# Nanobody recognition of a helical face of ribonuclease Y

The site considered here on bacterial ribonuclease Y poses a mixed chemical problem. A leucine and a phenylalanine lie exposed on a helix among acidic and basic residues, so a binder must cover nonpolar surface without leaving nearby charges buried and unpaired. All structures and effects on binding described here are computed, and none has been tested experimentally.

The target sequence is: MKRLTNLENIANSFSGVERSYAISAGREIRIFVHPEKIDDLRAFQLAKEMARKIESELKYPGEIKVNVIRETRAVEYAK

The starting nanobody is: QVQLVESGGGLVQAGGSLRLSCAASGSTFSIAVMGWYRQAPGKERELVAAIRLDDGGTYYADSVKGRFTISRDNAKNTVYLQMNSLKPEDTAVYYCAALKDFKEPSYWGQGTQVTVSS

Predicted structure:
């Protein structure tokens, strides 16, 4: 529980992160970036920087997957 | 300032191979990651492959996994894209890009044309 909050706090501290969710009991963090601020090359590097910060600040068994996601959605309704 | 110069593009038959090079010059000591984008006519530019210059970690788009290999020569500030088993769908202008810090603007080369004929 505190680890999940700590993971999300670390992820949300990075510029360009829109939102983050710790899942799988904290064995994965999903990080949604603003696609207009973070392109694909930048997202690749962000994932590494995020992993480094998690490694330096937290203790945990095994590994934590850092998953950086760029997406654009279009939503409409049939009425 | 960083300047990127691509080379190695050209015309090749389907099934063939090409090796692209991107040489970086200028203030290169702080480059963290380099990669290759491509853009085909009427399509958005896509990241094809990337490599981190400190640890050698790589990324590949699903469309090129197993066929393309990115590599580096840090002594020459150069990255390479070995493109094997080329398909007509790989036809595009290929651009080298470099990033010093994920918060700073990227540097871009002028592009090199790759054309794969059937």
């Amino acid at each position: 529980m505190k680890r999940l909050t700590n993971l999300e706090n670390i992820a949300n501290s990075f510029s360009g992160v829109e939102r983050s969710y710790a899942i799988s009991a904290g064995r994965e963090i999903r990080i949604f970036v603003h696609p207009e601020k973070i392109d694909d090359l930048r997202a690749f590097q962000l994932a590494k920087e995020m992993a480094r910060k998690i490694e330096s600040e937290l203790k945990y068994p095994g590994e934590i997957k850092v998953n950086v996601i760029r997406e654009t959605r279009a939503v409409e309704y049939a009425k | 300032q960083v300047q990127l110069v691509e080379s190695g593009g050209g015309l090749v038959q389907a099934g063939g191979s090409l090796r692209l090079s991107c040489a970086a010059s200028g203030s290169t000591f702080s480059i963290a990651v380099m990669g290759w984008y491509r853009q085909a006519p009427g399509k958005e530019r896509e990241l094809v492959a990337a490599i981190r210059l400190d640890d050698g970690g790589t990324y590949y788009a699903d469309s090129v996994k197993g066929r393309f290999t990115i590599s580096r020569d840090n002594a020459k500030n150069t990255v390479y894209l070995q493109m094997n088993s080329l398909k007509p769908e790989d036809t595009a202008v290929y651009y080298c890009a470099a990033l010093k810090d994920f918060k700073e603007p990227s540097y871009w080369g002028q592009g090199t044309q790759v054309t794969v004929s059937s």

Numbering is sequential along each chain and follows no antibody scheme. Initially, binder V33, Y37, L47, A50, R52 and Y59 surround target L41 and F44. In CDR2, D54 and D55 pair with target R52 and K48, while CDR3 gathers around target R42. Each variant is built on the running best, whose sequence changes only when predicted binding improves.

## CDR3 and the target helix

Predicted affinity for the target after L99Y/K100E/K103S is greatly reduced. Binder L99 originally rests against target R42, which K103 only grazes, and K100 has no lasting partner. The variant cannot be placed reliably on the target, so its contacts offer no explanation.

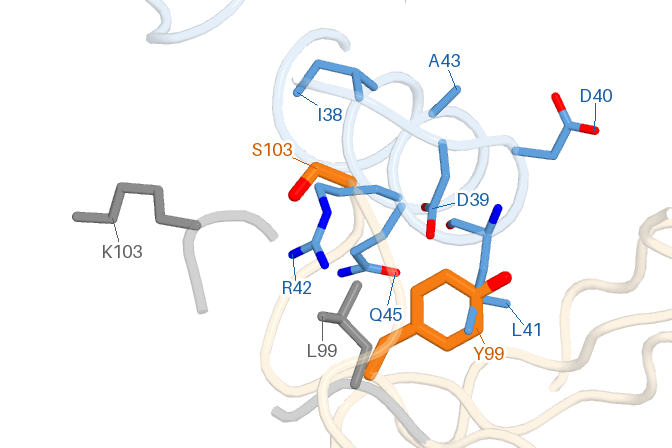
K103S and L99Y overlaid on the earlier pose near target D39, L41 and R42, with old side chains gray, new ones orange and target residues blue. Dashes in these pictures mark polar contacts in a single prediction; the text goes by what most predictions agree on, which may be fewer bonds.

Relative to the running best, D55E/F102Y/E104N gives a better predicted binder, and the edits are carried forward. Binder Y102 keeps target F14 and L46, adds I38, Q45 and E49, and hydrogen-bonds to the S15 backbone. Binder E55 trades a salt bridge with target K48 for packing, while N104 preserves the backbone bond to target R42. The tyrosine's wider reach may account for the gain, although it is not tested alone.

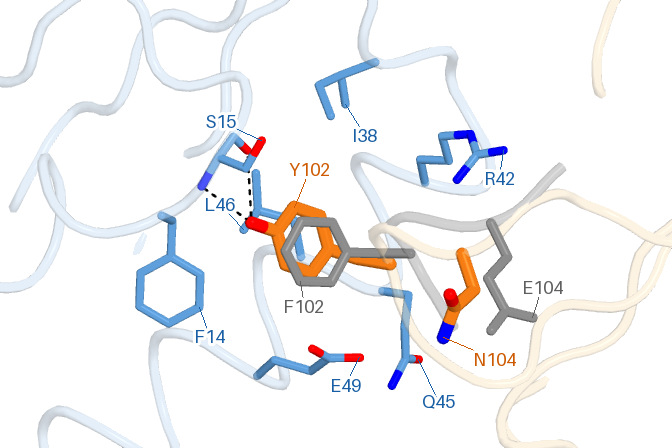
F102Y and E104N beside target F14, S15, R42 and E49.

The I51L/R52Y/L99D/N104Q variant shows much weaker predicted binding, with no dependable pose. It replaces binder R52, which bonds to the target F44 backbone and lies along K48, and puts a carboxylate where L99 covers target L41. Either change could be costly.

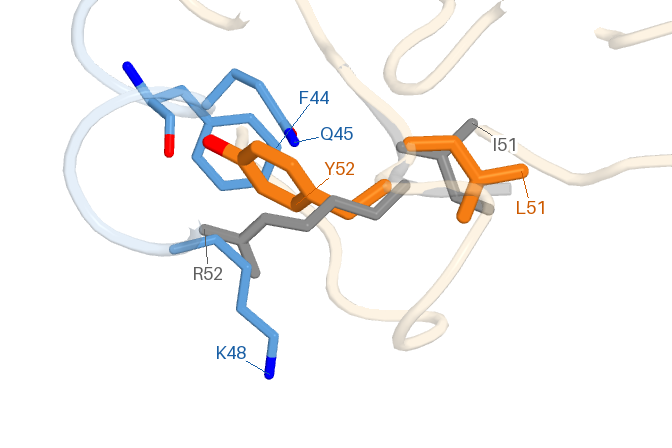
R52Y and I51L overlaid on the earlier pose near target F44, Q45 and K48.

With A32Y/L99S/D101Y, modelled binding suffers severely and the pose becomes uncertain. Serine is probably too small to replace leucine against target L41 and R42, and the tyrosines may crowd target Q45, which binder A32 and D101 only skim.

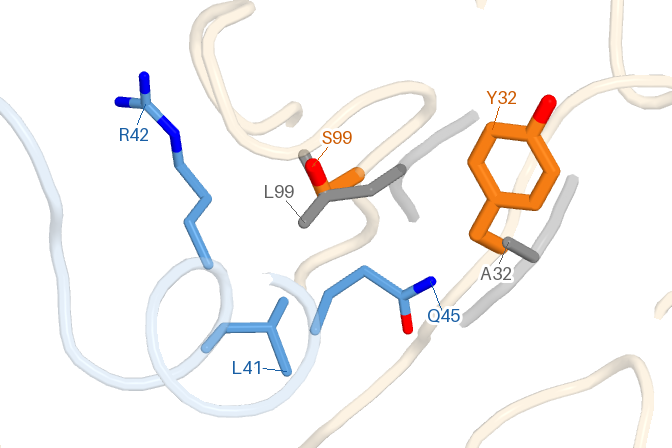
L99S and A32Y with target L41, R42 and Q45.

## Around target L41 and D39

Predicted affinity falls after V33L/I51Y/S106N. Binder L33 keeps target L41 and Q45 but loses F44, and Y51 finds no stable partner. New polar contacts, including a hydrogen bond from binder N106 to target D39 and salt bridges from binder E55, do not compensate. The compact valine may simply fit the helix better.

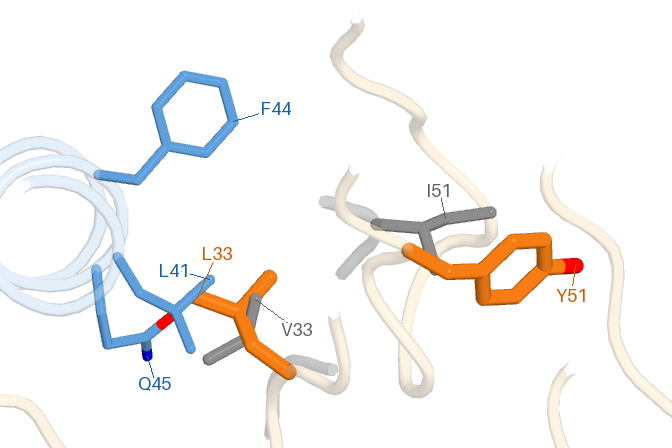
V33L and I51Y with target L41, F44 and Q45.

Against the running best, L99Y/D101E/K103S makes a better predicted binder and is adopted. Binder Y99 still covers target L41 and R42 but also hydrogen-bonds to D39, which a leucine side chain cannot do. Binder S103 gains a backbone bond to target R42 as Y102 loses one, N104 bonds to target S15 and R42, and E101 remains peripheral. Since L99Y/K103S also appears in the first variant, that loss probably reflects K100E or the different surrounding sequence.

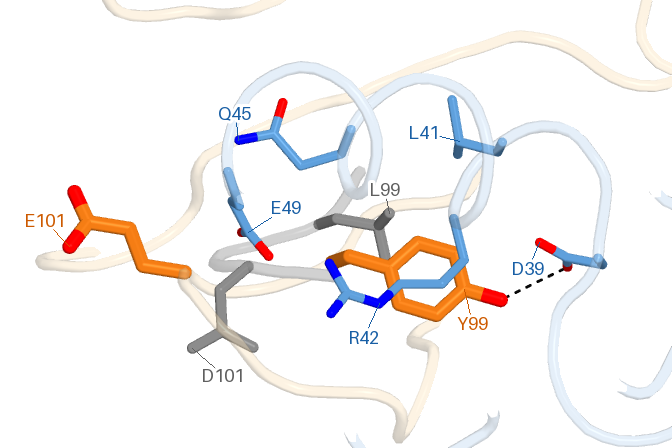
L99Y and D101E with target D39, L41, R42 and E49.

## The CDR2 and CDR3 flanks

The A50M/E101D/N104D variant shows sharply reduced computed binding and no settled pose. Methionine may overfill the space where binder A50 meets target F44. Aspartate at binder position 104 lacks the amide donor that probably serves the target S15 backbone.

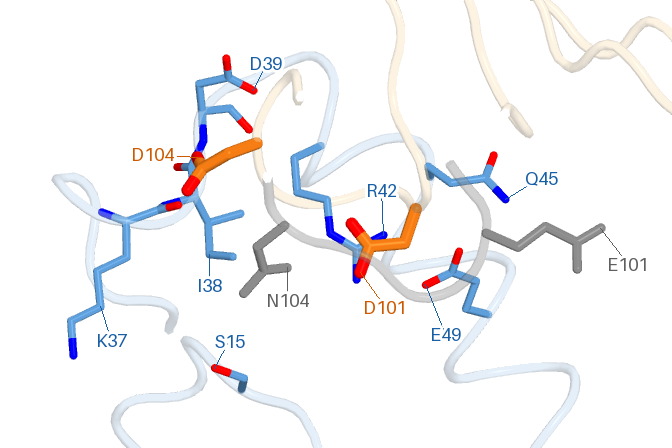
N104D and E101D overlaid on the earlier pose near target S15, R42 and E49.

For I51L/D54W/G57K, predicted binding suffers greatly. Tryptophan removes the charge that pairs binder D54 with target R52, and lysine adds bulk and positive charge near target F44, on a helix that also carries K48. Without a trustworthy pose, these remain only possible causes.

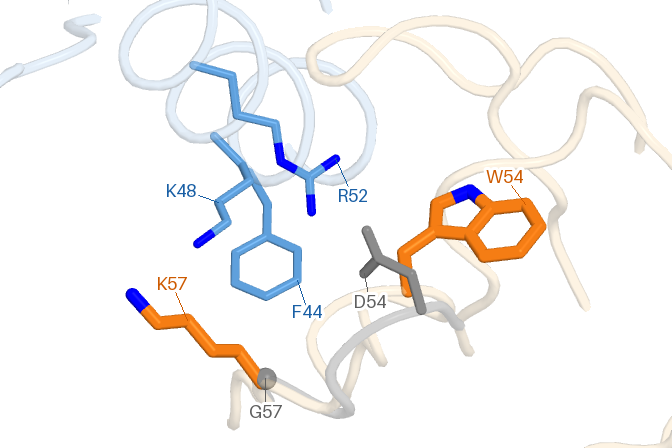
D54W and G57K overlaid on the earlier pose near target F44, K48 and R52.

Expected affinity after G35D/E55D/Y99L/S103T is far lower, and the complex is poorly defined. The binder gives up the hydroxyl that reaches target D39. It also acquires a charge at position 35, close to target L41, where shedding water would plausibly be expensive.

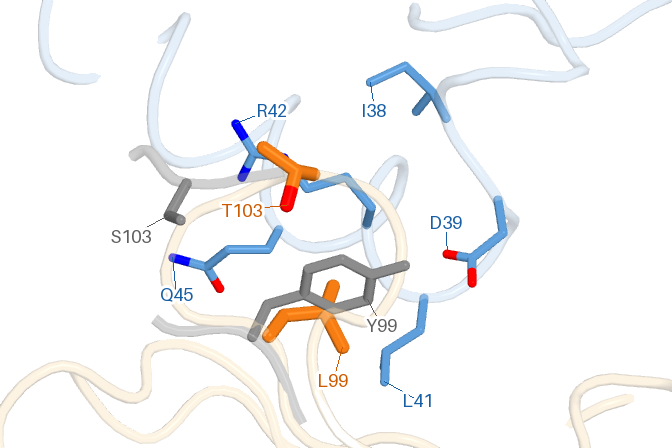
Y99L and S103T overlaid on the earlier pose near target D39, L41 and R42.

## Target F44, K48 and the loop residues

Relative to the running best, V33P/R52H/Y99L makes a poorer predicted binder. Binder P33 retains valine's partners, and H52 hydrogen-bonds to target Q45 instead of the F44 backbone. Binder L99 loses target D39, while S103 and N104 lose bonds to target R42 and S15, respectively. Packing largely survives, which suggests that the polar contacts matter.

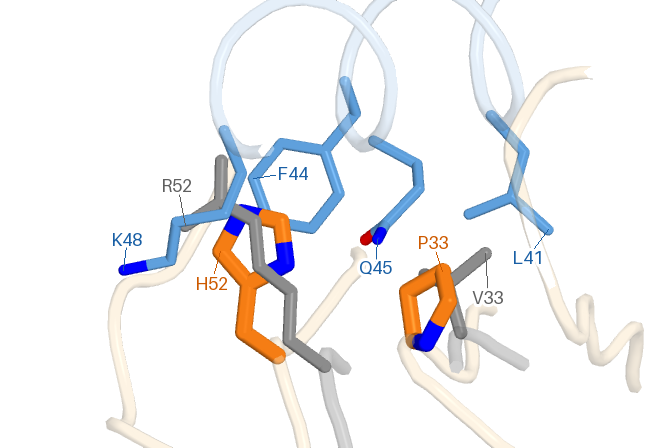
R52H and V33P with target L41, F44, Q45 and K48.

The D54Y/Y59K/Y99H variant shows much poorer predicted binding and cannot be positioned with confidence. It removes both an acid facing target R52 and a ring lying against target F44. Histidine may also be too short to reach target D39 as binder Y99 does.

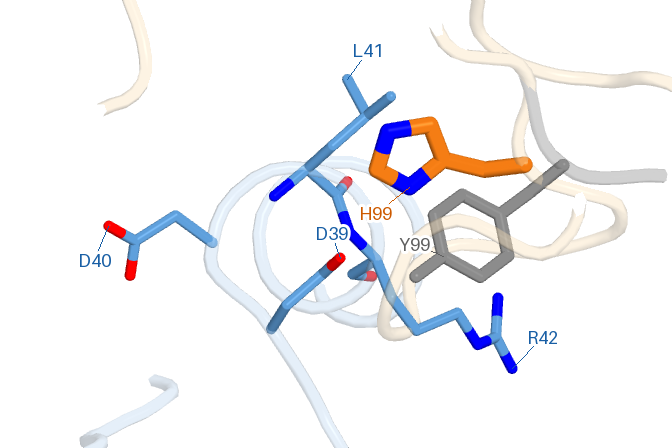
Y99H overlaid on the earlier pose near target D39, L41 and R42.

With R52H/E55D/Y99L/N104Y, computed binding suffers heavily. Binder Y104 engages target S15 and I38, and salt bridges form to target K48 and R52, but the hydrogen bonds from binder positions 99 and 52 to target D39 and F44 disappear. This exchange does not readily explain so large a loss.

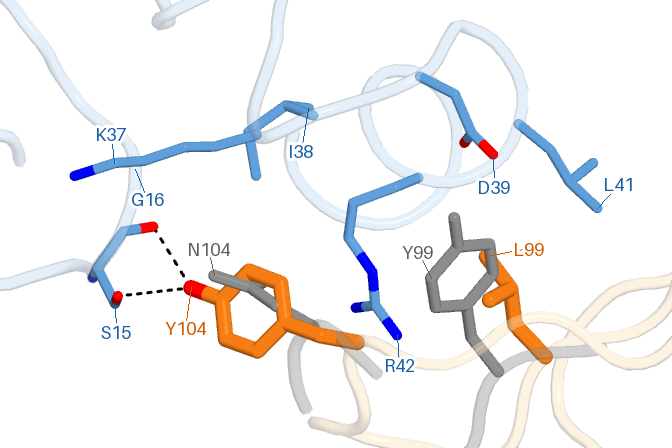
N104Y and Y99L with target S15, I38, D39 and R42.

Predicted affinity drops steeply after V33T/R52G/Y59N, and no reliable pose emerges. All three original binder residues touch target F44, so smaller or more polar replacements probably leave its ring poorly covered.

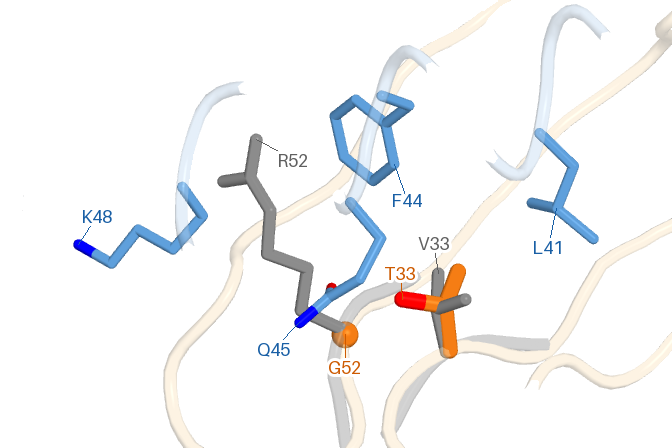
V33T and R52G overlaid on the earlier pose near target L41, F44 and K48.

Compared with the running best, E55R/G57M/S103N gives a far poorer predicted binder of uncertain placement. Arginine may repel target K48, against which binder E55 rests. The larger residues at binder positions 57 and 103 could also distort the loops beside target F44 and R42.

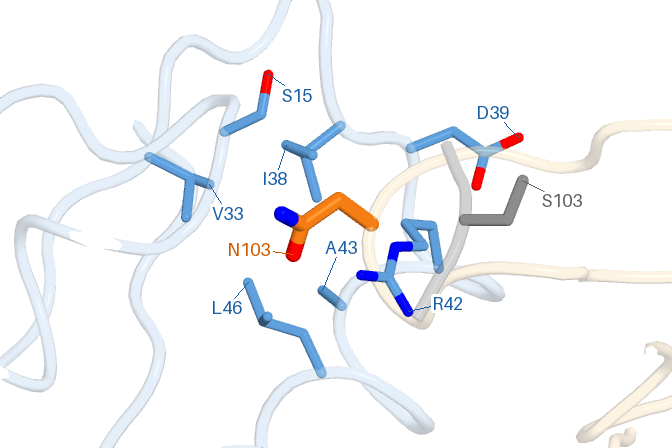
S103N overlaid on the earlier pose near target I38, R42 and L46.

The R52S/D54S/Y59N variant shows greatly reduced modelled binding, without a convincing pose. Short polar side chains probably cannot enclose target F44 as binder R52 and Y59 do. The charge that pairs binder D54 with target R52 goes too, but its share is unknown.

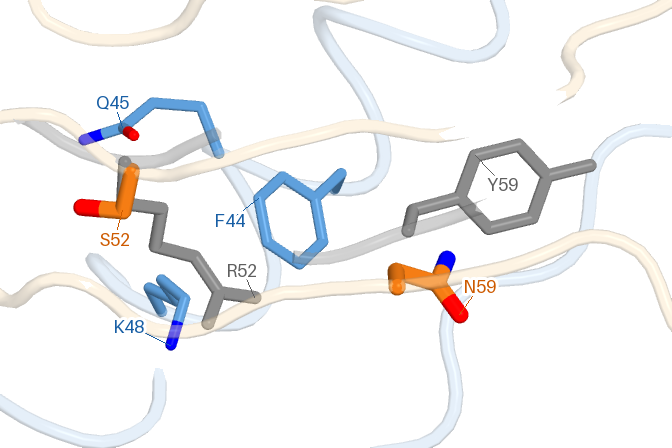
R52S and Y59N with target F44, Q45 and K48.

For G35L/Y99Q/N104L, predicted binding suffers badly and the geometry is unresolved. Binder Q99 offers no ring to target L41 and R42, and L104 cannot make side-chain hydrogen bonds to target S15 or R42. Binder L35 may be too bulky for a glycine site.

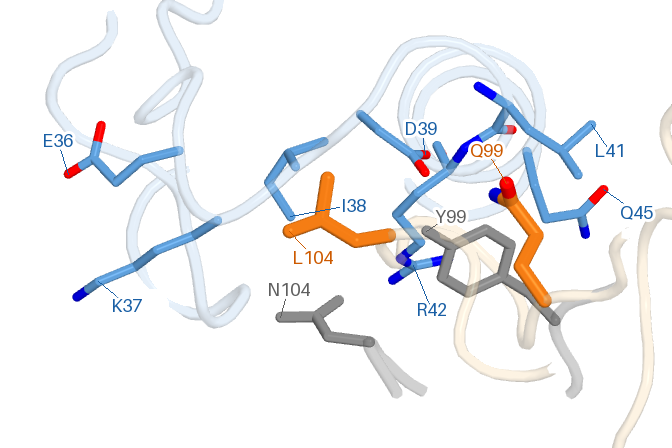
Y99Q and N104L overlaid on the earlier pose near target I38, D39, L41 and R42.

Computed affinity after R52Y/G57S/Y99L/N104Y is much reduced. The edits replace binder side chains that hydrogen-bond to target F44, D39, S15 and R42. New contacts cannot be assigned, but both ends of the interface are plausibly disturbed.

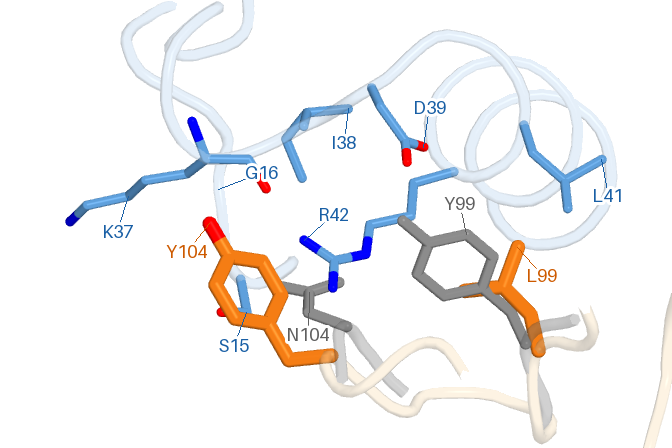
N104Y and Y99L beside target S15, D39, L41 and R42.

## The rim at target Q45, E49 and R52

Relative to the running best, F29S/D54S/T58F/P105N makes a better predicted binder, and all four edits are kept. Binder S54 gives up the salt bridge to target R52, which now pairs with binder E101 and hydrogen-bonds to Y102, although E101 also approaches the like-charged target E49. Binder S29, F58 and N105 make little or no contact. The benefit may therefore be indirect, perhaps through a shift in CDR3, and no single edit can be credited.

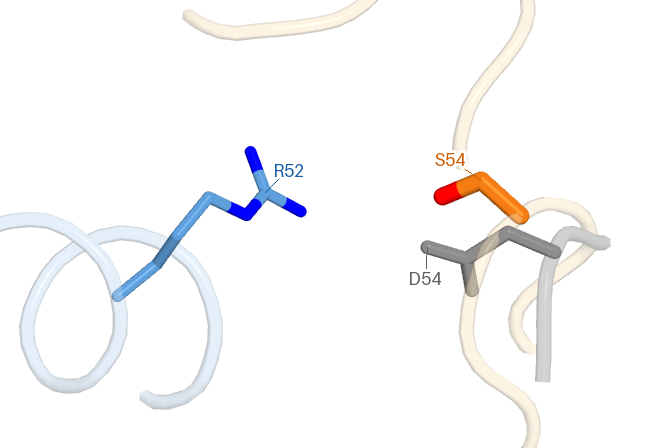
D54S beside target R52.

The A32D/G57S/F58Y variant shows reduced predicted binding. Binder D32 gains a hydrogen bond to target Q45 but sits near target E49, while binder E101 and E55 lose contacts with target R52 and K48. Binder positions 57 and 58 still only brush target F44, so charge repulsion is a plausible contributor.

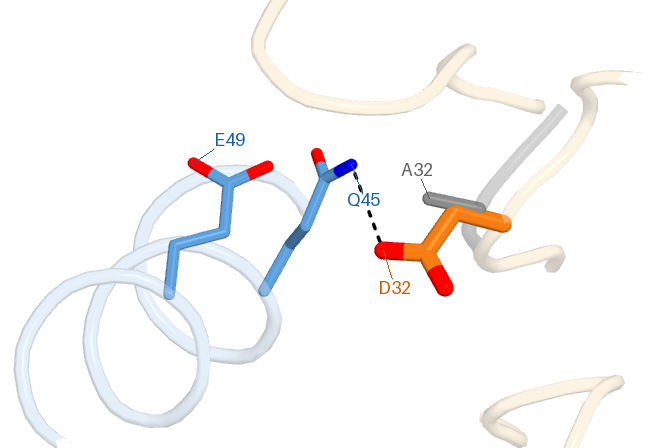
A32D beside target Q45 and E49.

## The interface as a whole

The best design overall carries F29S/D54S/D55E/T58F/L99Y/D101E/F102Y/K103S/E104N/P105N. It is predicted to bind far better than the start, with a confidently modelled interface.

Its sequence is: QVQLVESGGGLVQAGGSLRLSCAASGSTSSIAVMGWYRQAPGKERELVAAIRLSEGGFYYADSVKGRFTISRDNAKNTVYLQMNSLKPEDTAVYYCAAYKEYSNNSYWGQGTQVTVSS

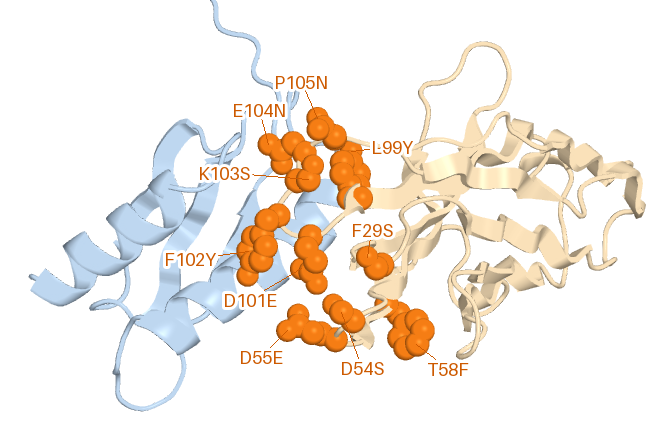
The final complex, with the target pale blue, the binder pale orange and side chains that differ from the start as orange spheres.

The predictions favor a close-fitting cover over target L41 and F44, made of compact binder V33 and A50, framework Y37 and L47, aromatic Y59 and the long side chain of binder R52. In CDR3 they favor residues that both pack and hydrogen-bond: Y99 at target D39, L41 and R42, Y102 at target F14, E49 and R52, and N104 at target S15, I38 and R42, with a small serine at 103. Binder glutamates at 55 and 101 suit the basic end of the helix, where the acid at binder position 54 can be dispensable.

The predictions disfavor variants that strip cover from target F44, enlarge binder G35, A50 or G57, or place an acid at binder position 32 or a base at 55. Because every variant combines several edits, these preferences are inferences about groups of changes.